The starting design is a nanobody (VHH) that lies against a DUF2188 domain-containing protein from Methylobacteriaceae, meeting its strands and a neighbouring helix mainly through the CDR2 and CDR3 loops.

Target sequence: MVLADLDKRAELTVWPSNRPAHTARGQTFSTLREALAAAAESIEADDAQPWIITEDGDILSPRWIRANADPYQLQ

Starting binder: QLQLVESGGGLVQAGGSMRLSCAASGSISDNLMGWHRQAPGKQRELVAAIEGDDTLYDDSVKGRFTISRDNTKNTVYLQMNSLKVEDTAVYYCARLLSFFNGQWYWGQGTQVTVSS

Co-folded model of the target and the binder:
Amino acid sequence: MVLADLDKRAELTVWPSNRPAHTARGQTFSTLREALAAAAESIEADDAQPWIITEDGDILSPRWIRANADPYQLQ
Amino acid sequence: QLQLVESGGGLVQAGGSMRLSCAASGSISDNLMGWHRQAPGKQRELVAAIEGDDTLYDDSVKGRFTISRDNTKNTVYLQMNSLKVEDTAVYYCARLLSFFNGQWYWGQGTQVTVSS
């Protein structure tokens, strides 16, 4: 993972596991770092499915986020 | 080496339904798979993605389209309900090759035409 890319814009969408897909809402963050932190928090609070799409077209899945969204390693 | 073959496209009336299939030549169980579409004069856009049981949808199709997969048949599906004329496009099955910079391996595409 390239840490320098953590400053690009990103949109986080958290898909609830037990609700219809159309109820999910995206939230835009100024940085991927902030989006990843928010995604990690959503996993801890709920059994949710966070997805992140960045301005460069990166697609980060819940599986990837669970494996890689350690704020300590993202610095 | 992996081959992706789309089927199920065609002509459908607005308000109708259609199911697309994408047969893969090998296992897709560990892959992020997606459906993209490209309308005339527009850029190819992600419609839906699936990895394991996790799914993602574009805002324009939320609540109308459902992506699913059958790992025993190495097949990805796109169920499209309440179709609109603006859903008219060539639909591509794709396998994500790289999380960063969004590189995909593409199928050949199947045409979906929604008439009013």

Residues are numbered sequentially along each chain, not by an antibody scheme. Binder Leu32, Ala49, Asp54 and Leu56 gather around target Trp51, while binder Leu56, Tyr57 and Lys62 meet target Trp15. CDR3 forms backbone hydrogen bonds to target Asp58 and Ile59 and lays its Phe99 and Phe100 against target Trp64.

All structures and outcomes here are computed predictions about the interface, not measurements. Each round compares a variant with the baseline, the best design so far.

Round 1. What does Asp30Asn + Gly102Ser do to the starting design?

Result: Predicted binding is essentially unchanged. Binder Ser102 hydrogen-bonds to the backbone of target Gly57 and Ile59, where glycine made only glancing contact, and binder position 30 still just brushes target Arg63. Binder Asp59 now sits near target Glu11, and these like charges may offset the new bonds. Neither substitution is kept.

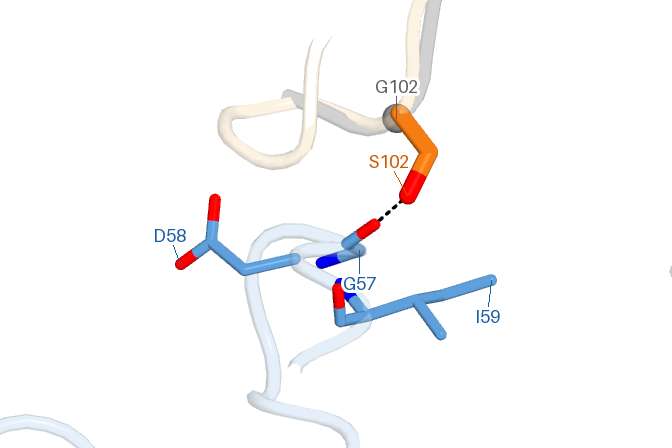
Gly102Ser beside target Gly57, Asp58 and Ile59, with the old side chain gray, the new one orange and target residues blue. These views use one predicted model apiece and draw its polar contacts as dashes; only those that persist from model to model count as bonds in the text.

Round 2. How does Asp54Leu + Leu96Ala fare?

Result: The pair is predicted to be harmless, with no clear gain. Binder Leu54 rests against target Gln49, Trp51 and Pro62 just as aspartate did, suggesting that the charge is dispensable. Binder Ala96 gives up a faint contact with target Ile59, which binder Leu46 now meets. The baseline stays.

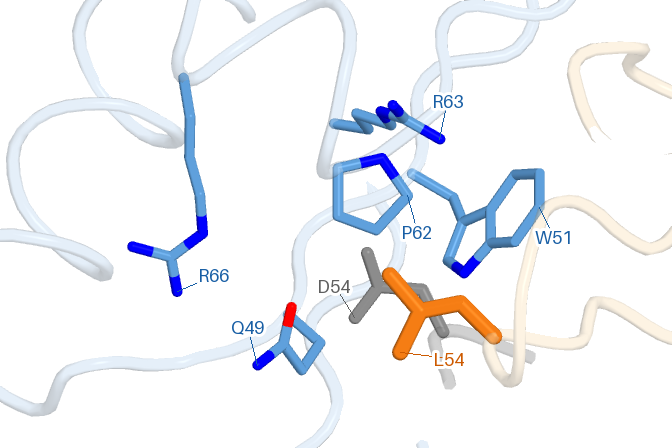
Asp54Leu with target Gln49, Trp51 and Pro62.

Round 3. What follows from Leu32Asn + Asp54Pro?

Result: Predicted binding is reduced. Both original residues touched target Trp51, and the variant has no reliable placement. A polar asparagine in CDR1 may suit that ring less than leucine does, or proline may constrain CDR2 awkwardly.

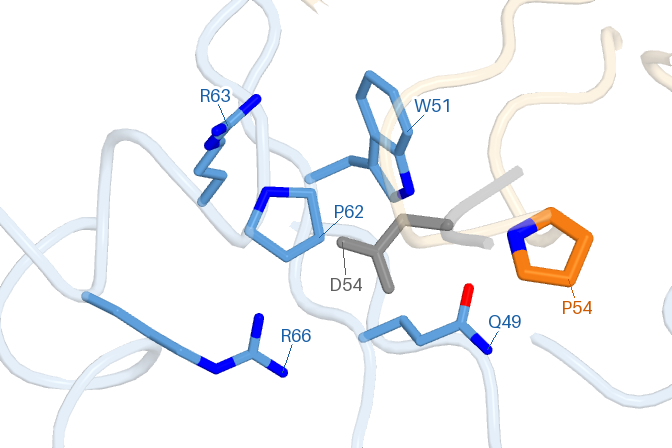
Asp54Pro, laid onto the baseline pose, near target Gln49, Trp51 and Pro62.

Round 4. Does Tyr57Phe + Gly102Asn make a difference?

Result: Predicted affinity stays about level. Without its hydroxyl, binder residue 57 only grazes target Trp15, and binder Asn102 stays as loosely engaged as glycine. Target Ile59 loses its backbone bond to binder Phe99 and its contact with binder Trp104, but gains binder Leu46. The pair is set aside.

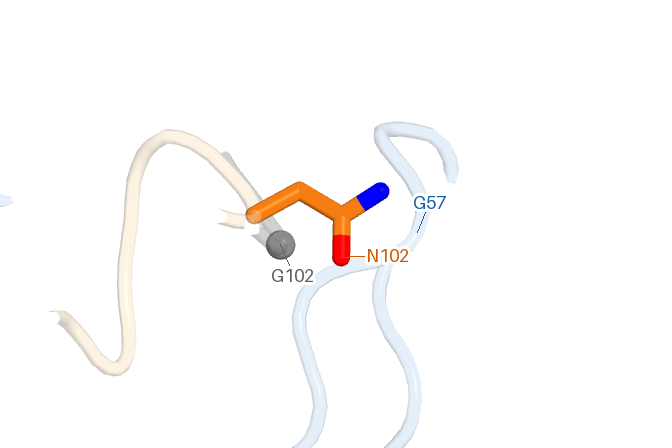
Gly102Asn beside target Gly57.

Round 5. What happens with Asp54Ile + Asn101Lys?

Result: This variant is less likely to bind, by the model. Binder Asn101 made a backbone hydrogen bond to target Asp58. Lysine might seem a natural partner for that acid, but the complex is too uncertain to show any pairing, or how the branched binder Ile54 fits beside target Trp51.

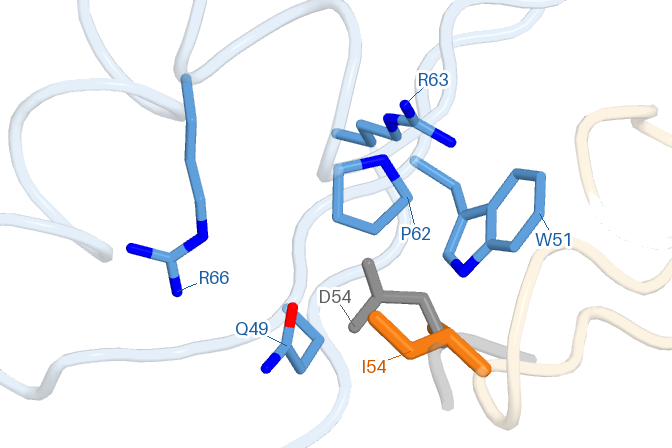
Asp54Ile with target Gln49, Trp51 and Pro62.

Round 6. How does Asp54Asn + Leu96Asp compare?

Result: Predicted affinity falls. No dependable pose emerges. The substitution at binder position 54 is conservative, whereas binder Asp96 puts a charge where leucine skimmed the nonpolar target Ile59. That mismatch is a plausible cause, though it is not isolated.

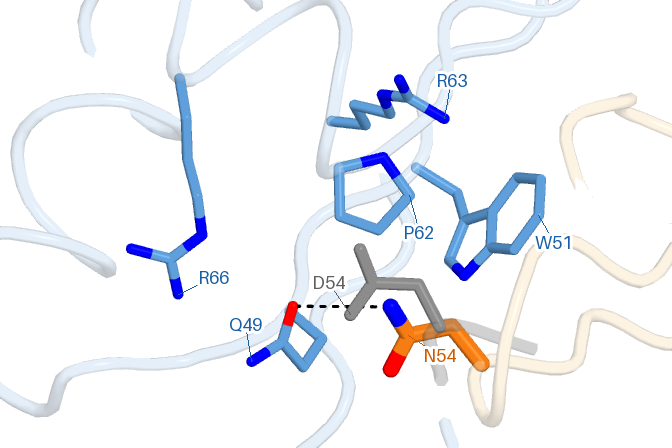
Asp54Asn near target Gln49, Trp51 and Pro62.

Round 7. What is the effect of Leu32Tyr + Tyr57Leu?

Result: The pair is predicted to diminish binding. It exchanges the side chains that lay against target Trp51 and Trp15, and the new contacts cannot be assigned. Tyrosine may be too bulky for the space binder Leu32 filled.

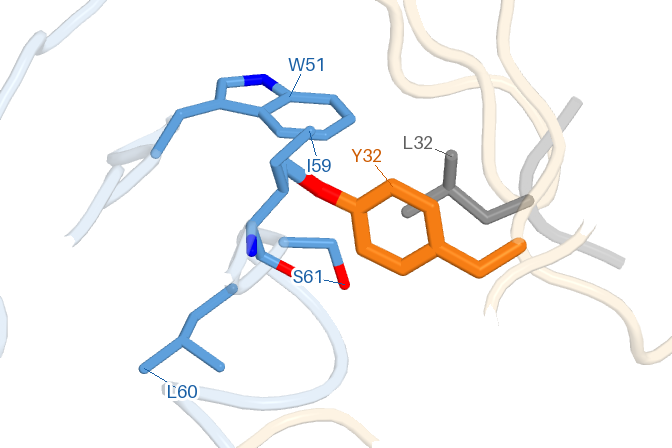
Leu32Tyr with target Trp51, Ile59, Leu60 and Ser61.

Round 8. What does Thr55Val + Leu56Asn do?

Result: Predicted binding is improved. Binder Leu56 simply lay against target Trp15 and Trp51, whereas Asn56 hydrogen-bonds to the former and still touches the latter. Tryptophan has a ring NH as well as a nonpolar face, so a small amide may suit this spot. Binder Val55 keeps threonine's backbone bond to target Trp51 but drops the one to Gln49. The credit cannot be divided, and both substitutions enter the baseline.

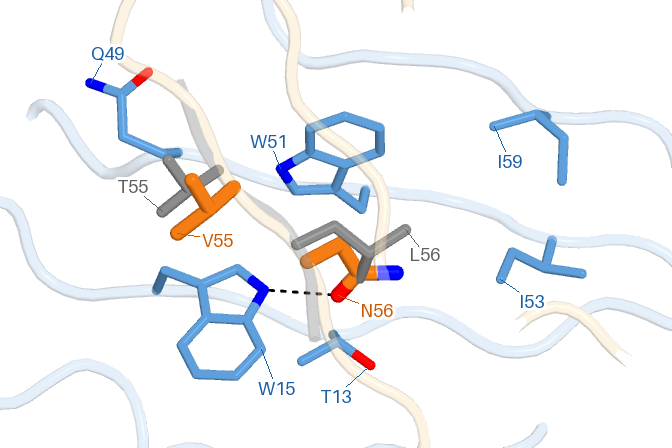
Thr55Val + Leu56Asn among target Trp15, Gln49, Trp51 and Ile53.

Round 9. How does the baseline respond to Asn56Asp + Tyr57Phe?

Result: Predicted affinity falls sharply. The binder cannot be placed with confidence. Aspartate has asparagine's shape but cannot donate a side-chain hydrogen bond, and its charge may be costly to bury beside target Trp15 and Trp51. Tyr57Phe was tolerated in round 4, which casts more suspicion on Asn56Asp.

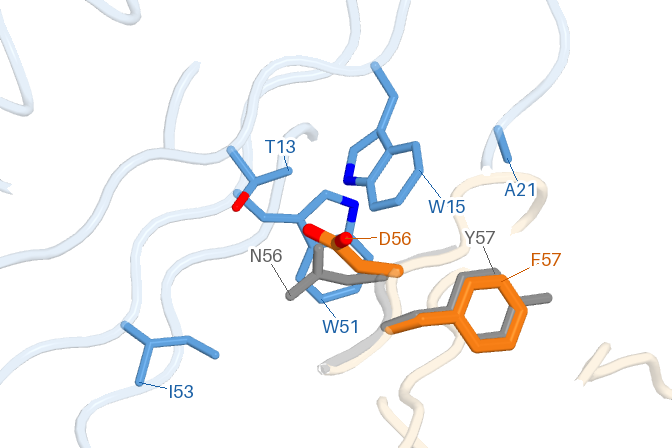
Asn56Asp + Tyr57Phe, laid onto the baseline pose, near target Trp15, Ala21 and Trp51.

Round 10. What comes of Asn56Ser + Phe99Leu?

Result: The pair is predicted to be very harmful. Without a trustworthy pose, the reasons are guesses. Binder Ser56 may be too short to bond to target Trp15 while touching Trp51, and binder Leu99 may fit target Trp64 less well than phenylalanine did.

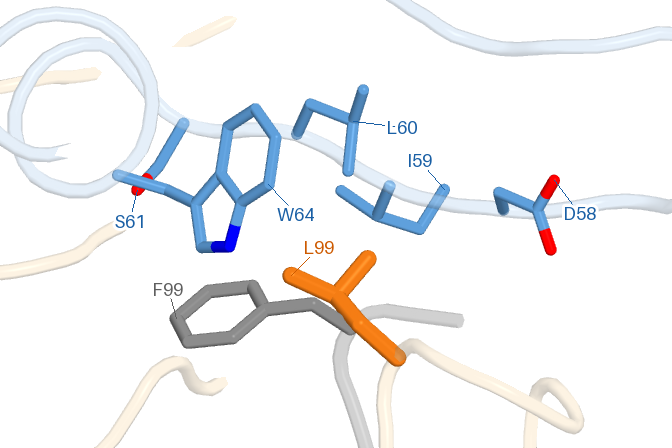
Phe99Leu, overlaid on the baseline pose, with target Ile59, Leu60 and Trp64.

Round 11. How does Phe99Pro + Gly102Asn fare?

Result: It is predicted to boost binding greatly. Binder Pro99 keeps both the contact with target Trp64 and the backbone bond to Ile59, which proline can accept through its carbonyl. Binder Asn102 adds a backbone-to-backbone bond with target Gly57, and binder Leu46 settles against target Ile59. Proline's rigidity may hold CDR3 in a shape that matches this strand. Gly102Asn brought no gain in round 4, but its partner and baseline differed, so the credit belongs to the pair. Both are carried forward.

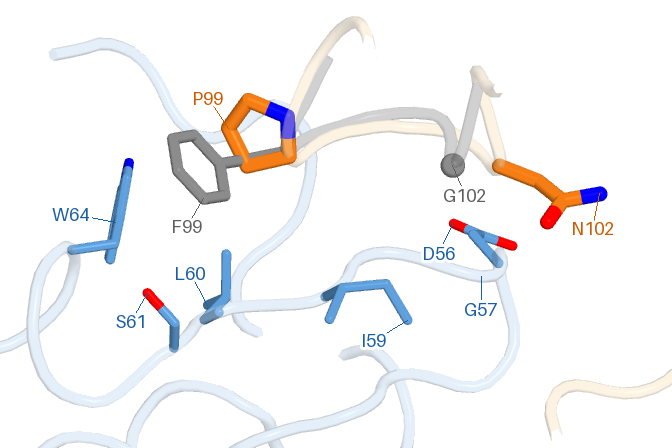
Phe99Pro + Gly102Asn along target Gly57, Ile59 and Trp64.

Round 12. What happens with Phe100Glu + Trp104Leu?

Result: Predicted binding is reduced. Binder Phe100 lay against the nonpolar target Leu3, Leu60 and Trp64. Glutamate touches target Val2 and Leu3 and hydrogen-bonds to Trp64 but leaves Leu60, while the smaller binder Leu104 scarcely reaches target Ile59. The backbone bonds from binder residues 99, 101 and 102 also vanish, suggesting that one or both aromatic side chains help seat the loop.

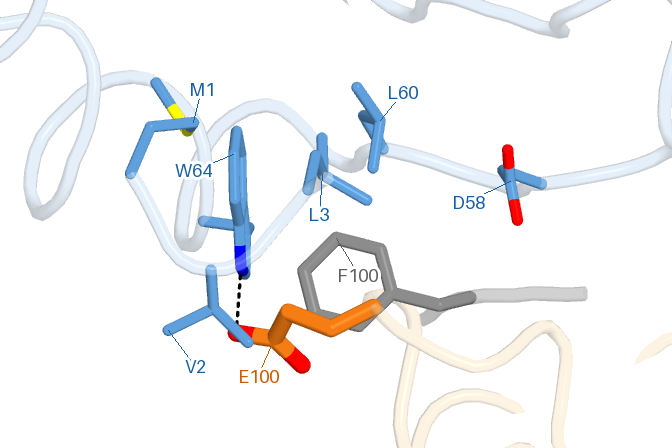
Phe100Glu among target Val2, Leu3, Leu60 and Trp64.

Round 13. What does Ile50Asp + Leu96Ile change?

Result: By the model, this variant is far less likely to bind. The binder adopts a different pose, with its Ile96 against target Trp51, Ile59 and Ser61, where leucine only skimmed Ile59. Binder Asp50 loses isoleucine's faint contact with target Trp51. These contacts do not explain so large a loss, though the new charge may unsettle CDR2.

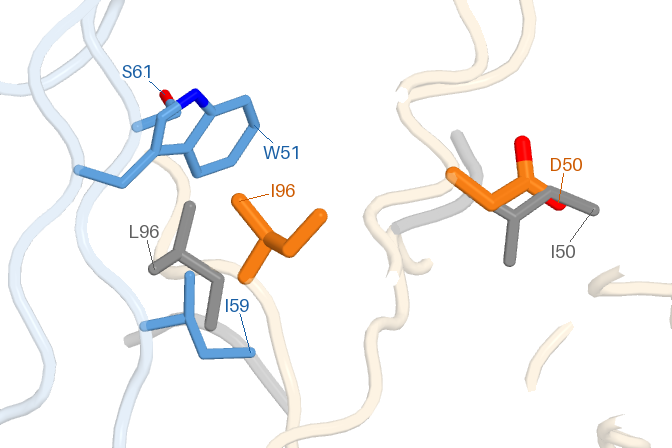
Ile50Asp + Leu96Ile near target Trp51, Ile59 and Ser61, with the old binder laid onto the new pose.

Round 14. How does Leu32Met + Asp54Tyr compare?

Result: Predicted affinity falls steeply. Both side chains reach further, binder Met32 adding target Ile59 and Ser61, and binder Tyr54 adding target Gln49 and Arg63. However, binder Leu46 leaves target Ile59, and binder Pro99 leaves target Trp64. The added reach may displace better-fitting contacts.

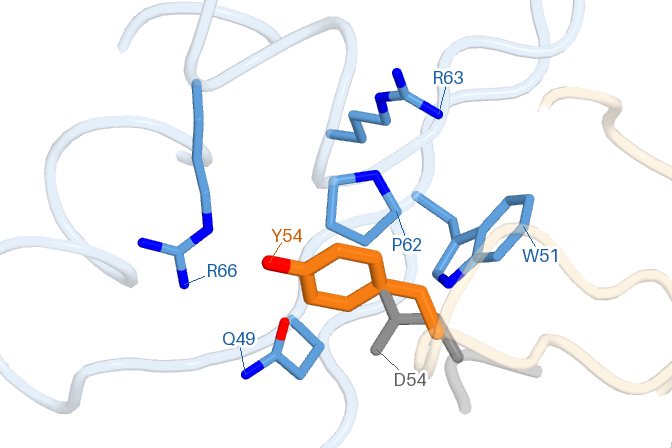
Asp54Tyr with target Gln49, Trp51, Pro62 and Arg63.

Round 15. What follows from Glu51Trp + Pro99Ser?

Result: Predicted binding is greatly reduced. Binder Glu51 hydrogen-bonded to target Ser61 and lay against the positively charged Arg63, a role a bulky, neutral tryptophan seems unlikely to fill. Binder Ser99 may also loosen CDR3. The pose is too uncertain to confirm either idea.

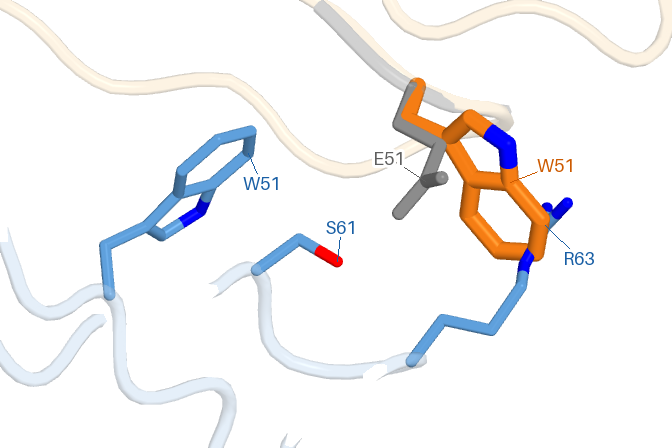
Glu51Trp, laid onto the baseline pose, beside the target's own Trp51, Ser61 and Arg63.

Round 16. What is the effect of Asn56Leu + Phe100Leu?

Result: The pair is predicted to diminish binding strongly. Binder Leu56 touches target Trp15, Trp51 and Ile53 but cannot make asparagine's hydrogen bond. Binder Leu100 keeps target Trp64 and gains Met1, yet loses Leu3 and Leu60. CDR3 also loses its backbone pairing with target Gly57 and Ile59. Nonpolar character alone appears insufficient to preserve this interface.

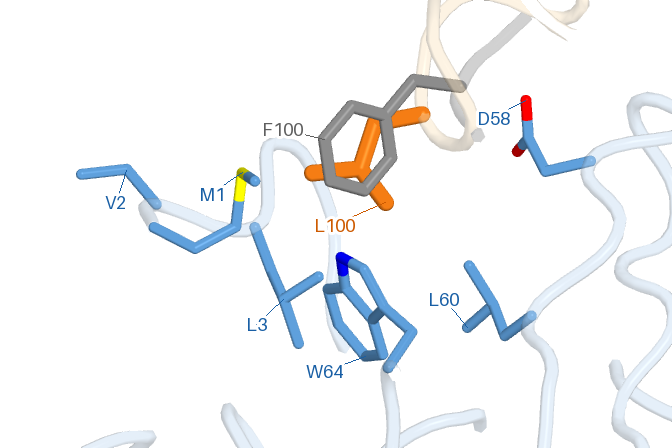
Phe100Leu among target Met1, Leu3, Leu60 and Trp64.

Round 17. What comes of Asp54Gly + Tyr57Leu?

Result: Predicted binding is about unchanged. Binder Gly54 gives up target Pro62 and only brushes Trp51, while binder Leu57 takes over tyrosine's contact with target Trp15. Neither original side chain seems essential, which also points toward Leu32Tyr as the difficulty in round 7. The baseline is retained.

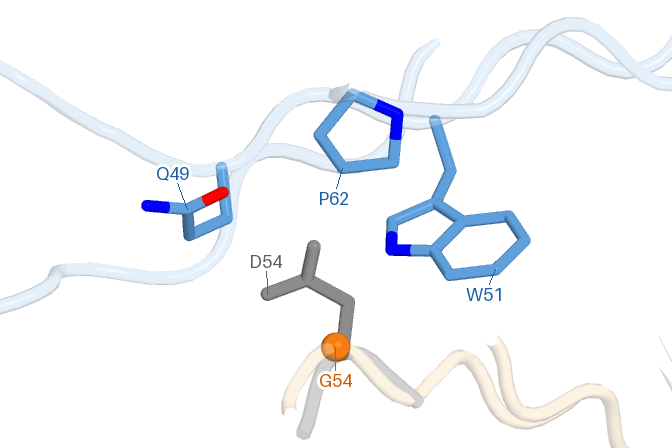
Asp54Gly near target Gln49, Trp51 and Pro62.

Round 18. How does Asp30Trp + Glu51Trp fare?

Result: These substitutions are predicted to be very harmful. No convincing complex forms. Both replace binder acids near target Arg63 with large rings, and the second removes the carboxylate that bonded to target Ser61. Lost charge attraction or crowding could be responsible.

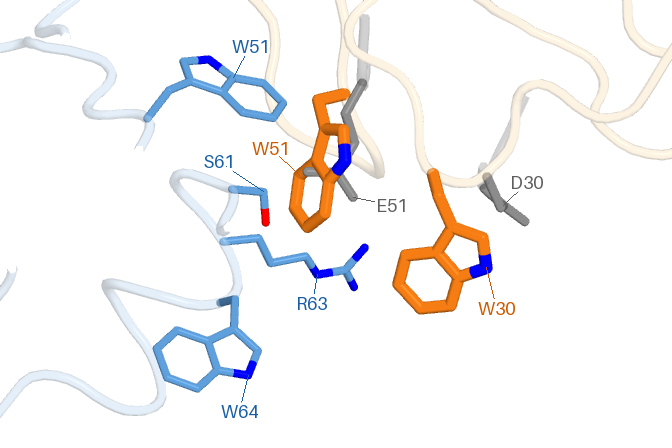
Asp30Trp + Glu51Trp with target Ser61, Arg63 and Trp64.

Round 19. What does Asp30Trp + Pro99Phe do?

Result: The model makes this variant much less likely to bind. Its placement is unresolved. Phenylalanine at binder position 99 touched target Trp64 in earlier designs, so it can fit, but it lacks proline's rigidity. Binder Trp30 adds bulk near target Arg63 and may also contribute. Neither is kept.

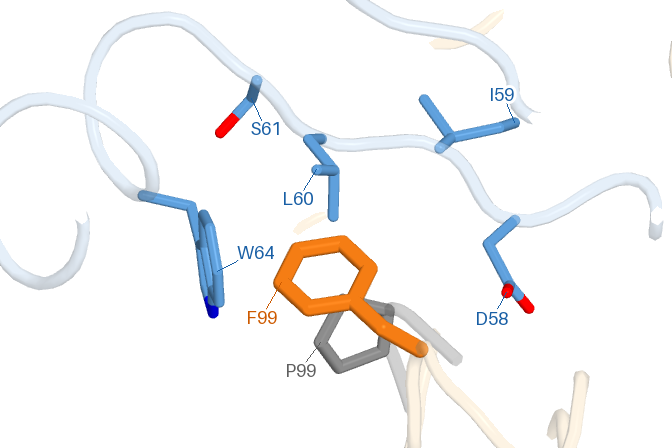
Pro99Phe beside target Ile59, Leu60 and Trp64.

The best design of the series carries Thr55Val + Leu56Asn + Phe99Pro + Gly102Asn. Its predicted binding is greatly improved over the start, and its modelled interface is moderately confident.

Final binder: QLQLVESGGGLVQAGGSMRLSCAASGSISDNLMGWHRQAPGKQRELVAAIEGDDVNYDDSVKGRFTISRDNTKNTVYLQMNSLKVEDTAVYYCARLLSPFNNQWYWGQGTQVTVSS

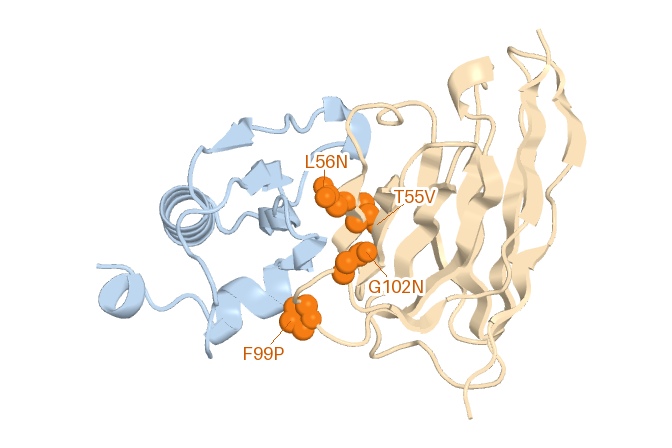
The whole final complex, with the target pale blue, the binder pale orange and the side chains that differ from the start as orange spheres.

The predictions favor a binder that engages both the target's Trp15 and Trp51 and its strand from Gly57 to Leu60, though preferences at single positions are inferred from paired substitutions. At the tryptophans, they favor leucine at binder position 32, backbone hydrogen bonding from Val55 and a neutral amide at 56. Along the strand, they favor backbone bonds from binder Pro99, Asn101 and Asn102, supported by aromatics at 100, facing target Leu3, Leu60 and Trp64, and at 104, facing target Ile59. Glutamate at binder position 51 suits target Ser61 and Arg63.

There is latitude at binder position 54, where leucine and glycine are tolerated, and at 57, where phenylalanine and leucine are. The predictions argue against acids at binder positions 50, 56, 96 and 100, tryptophan at 30 or 51, and larger side chains that gain contacts of their own at the expense of the CDR3 fit.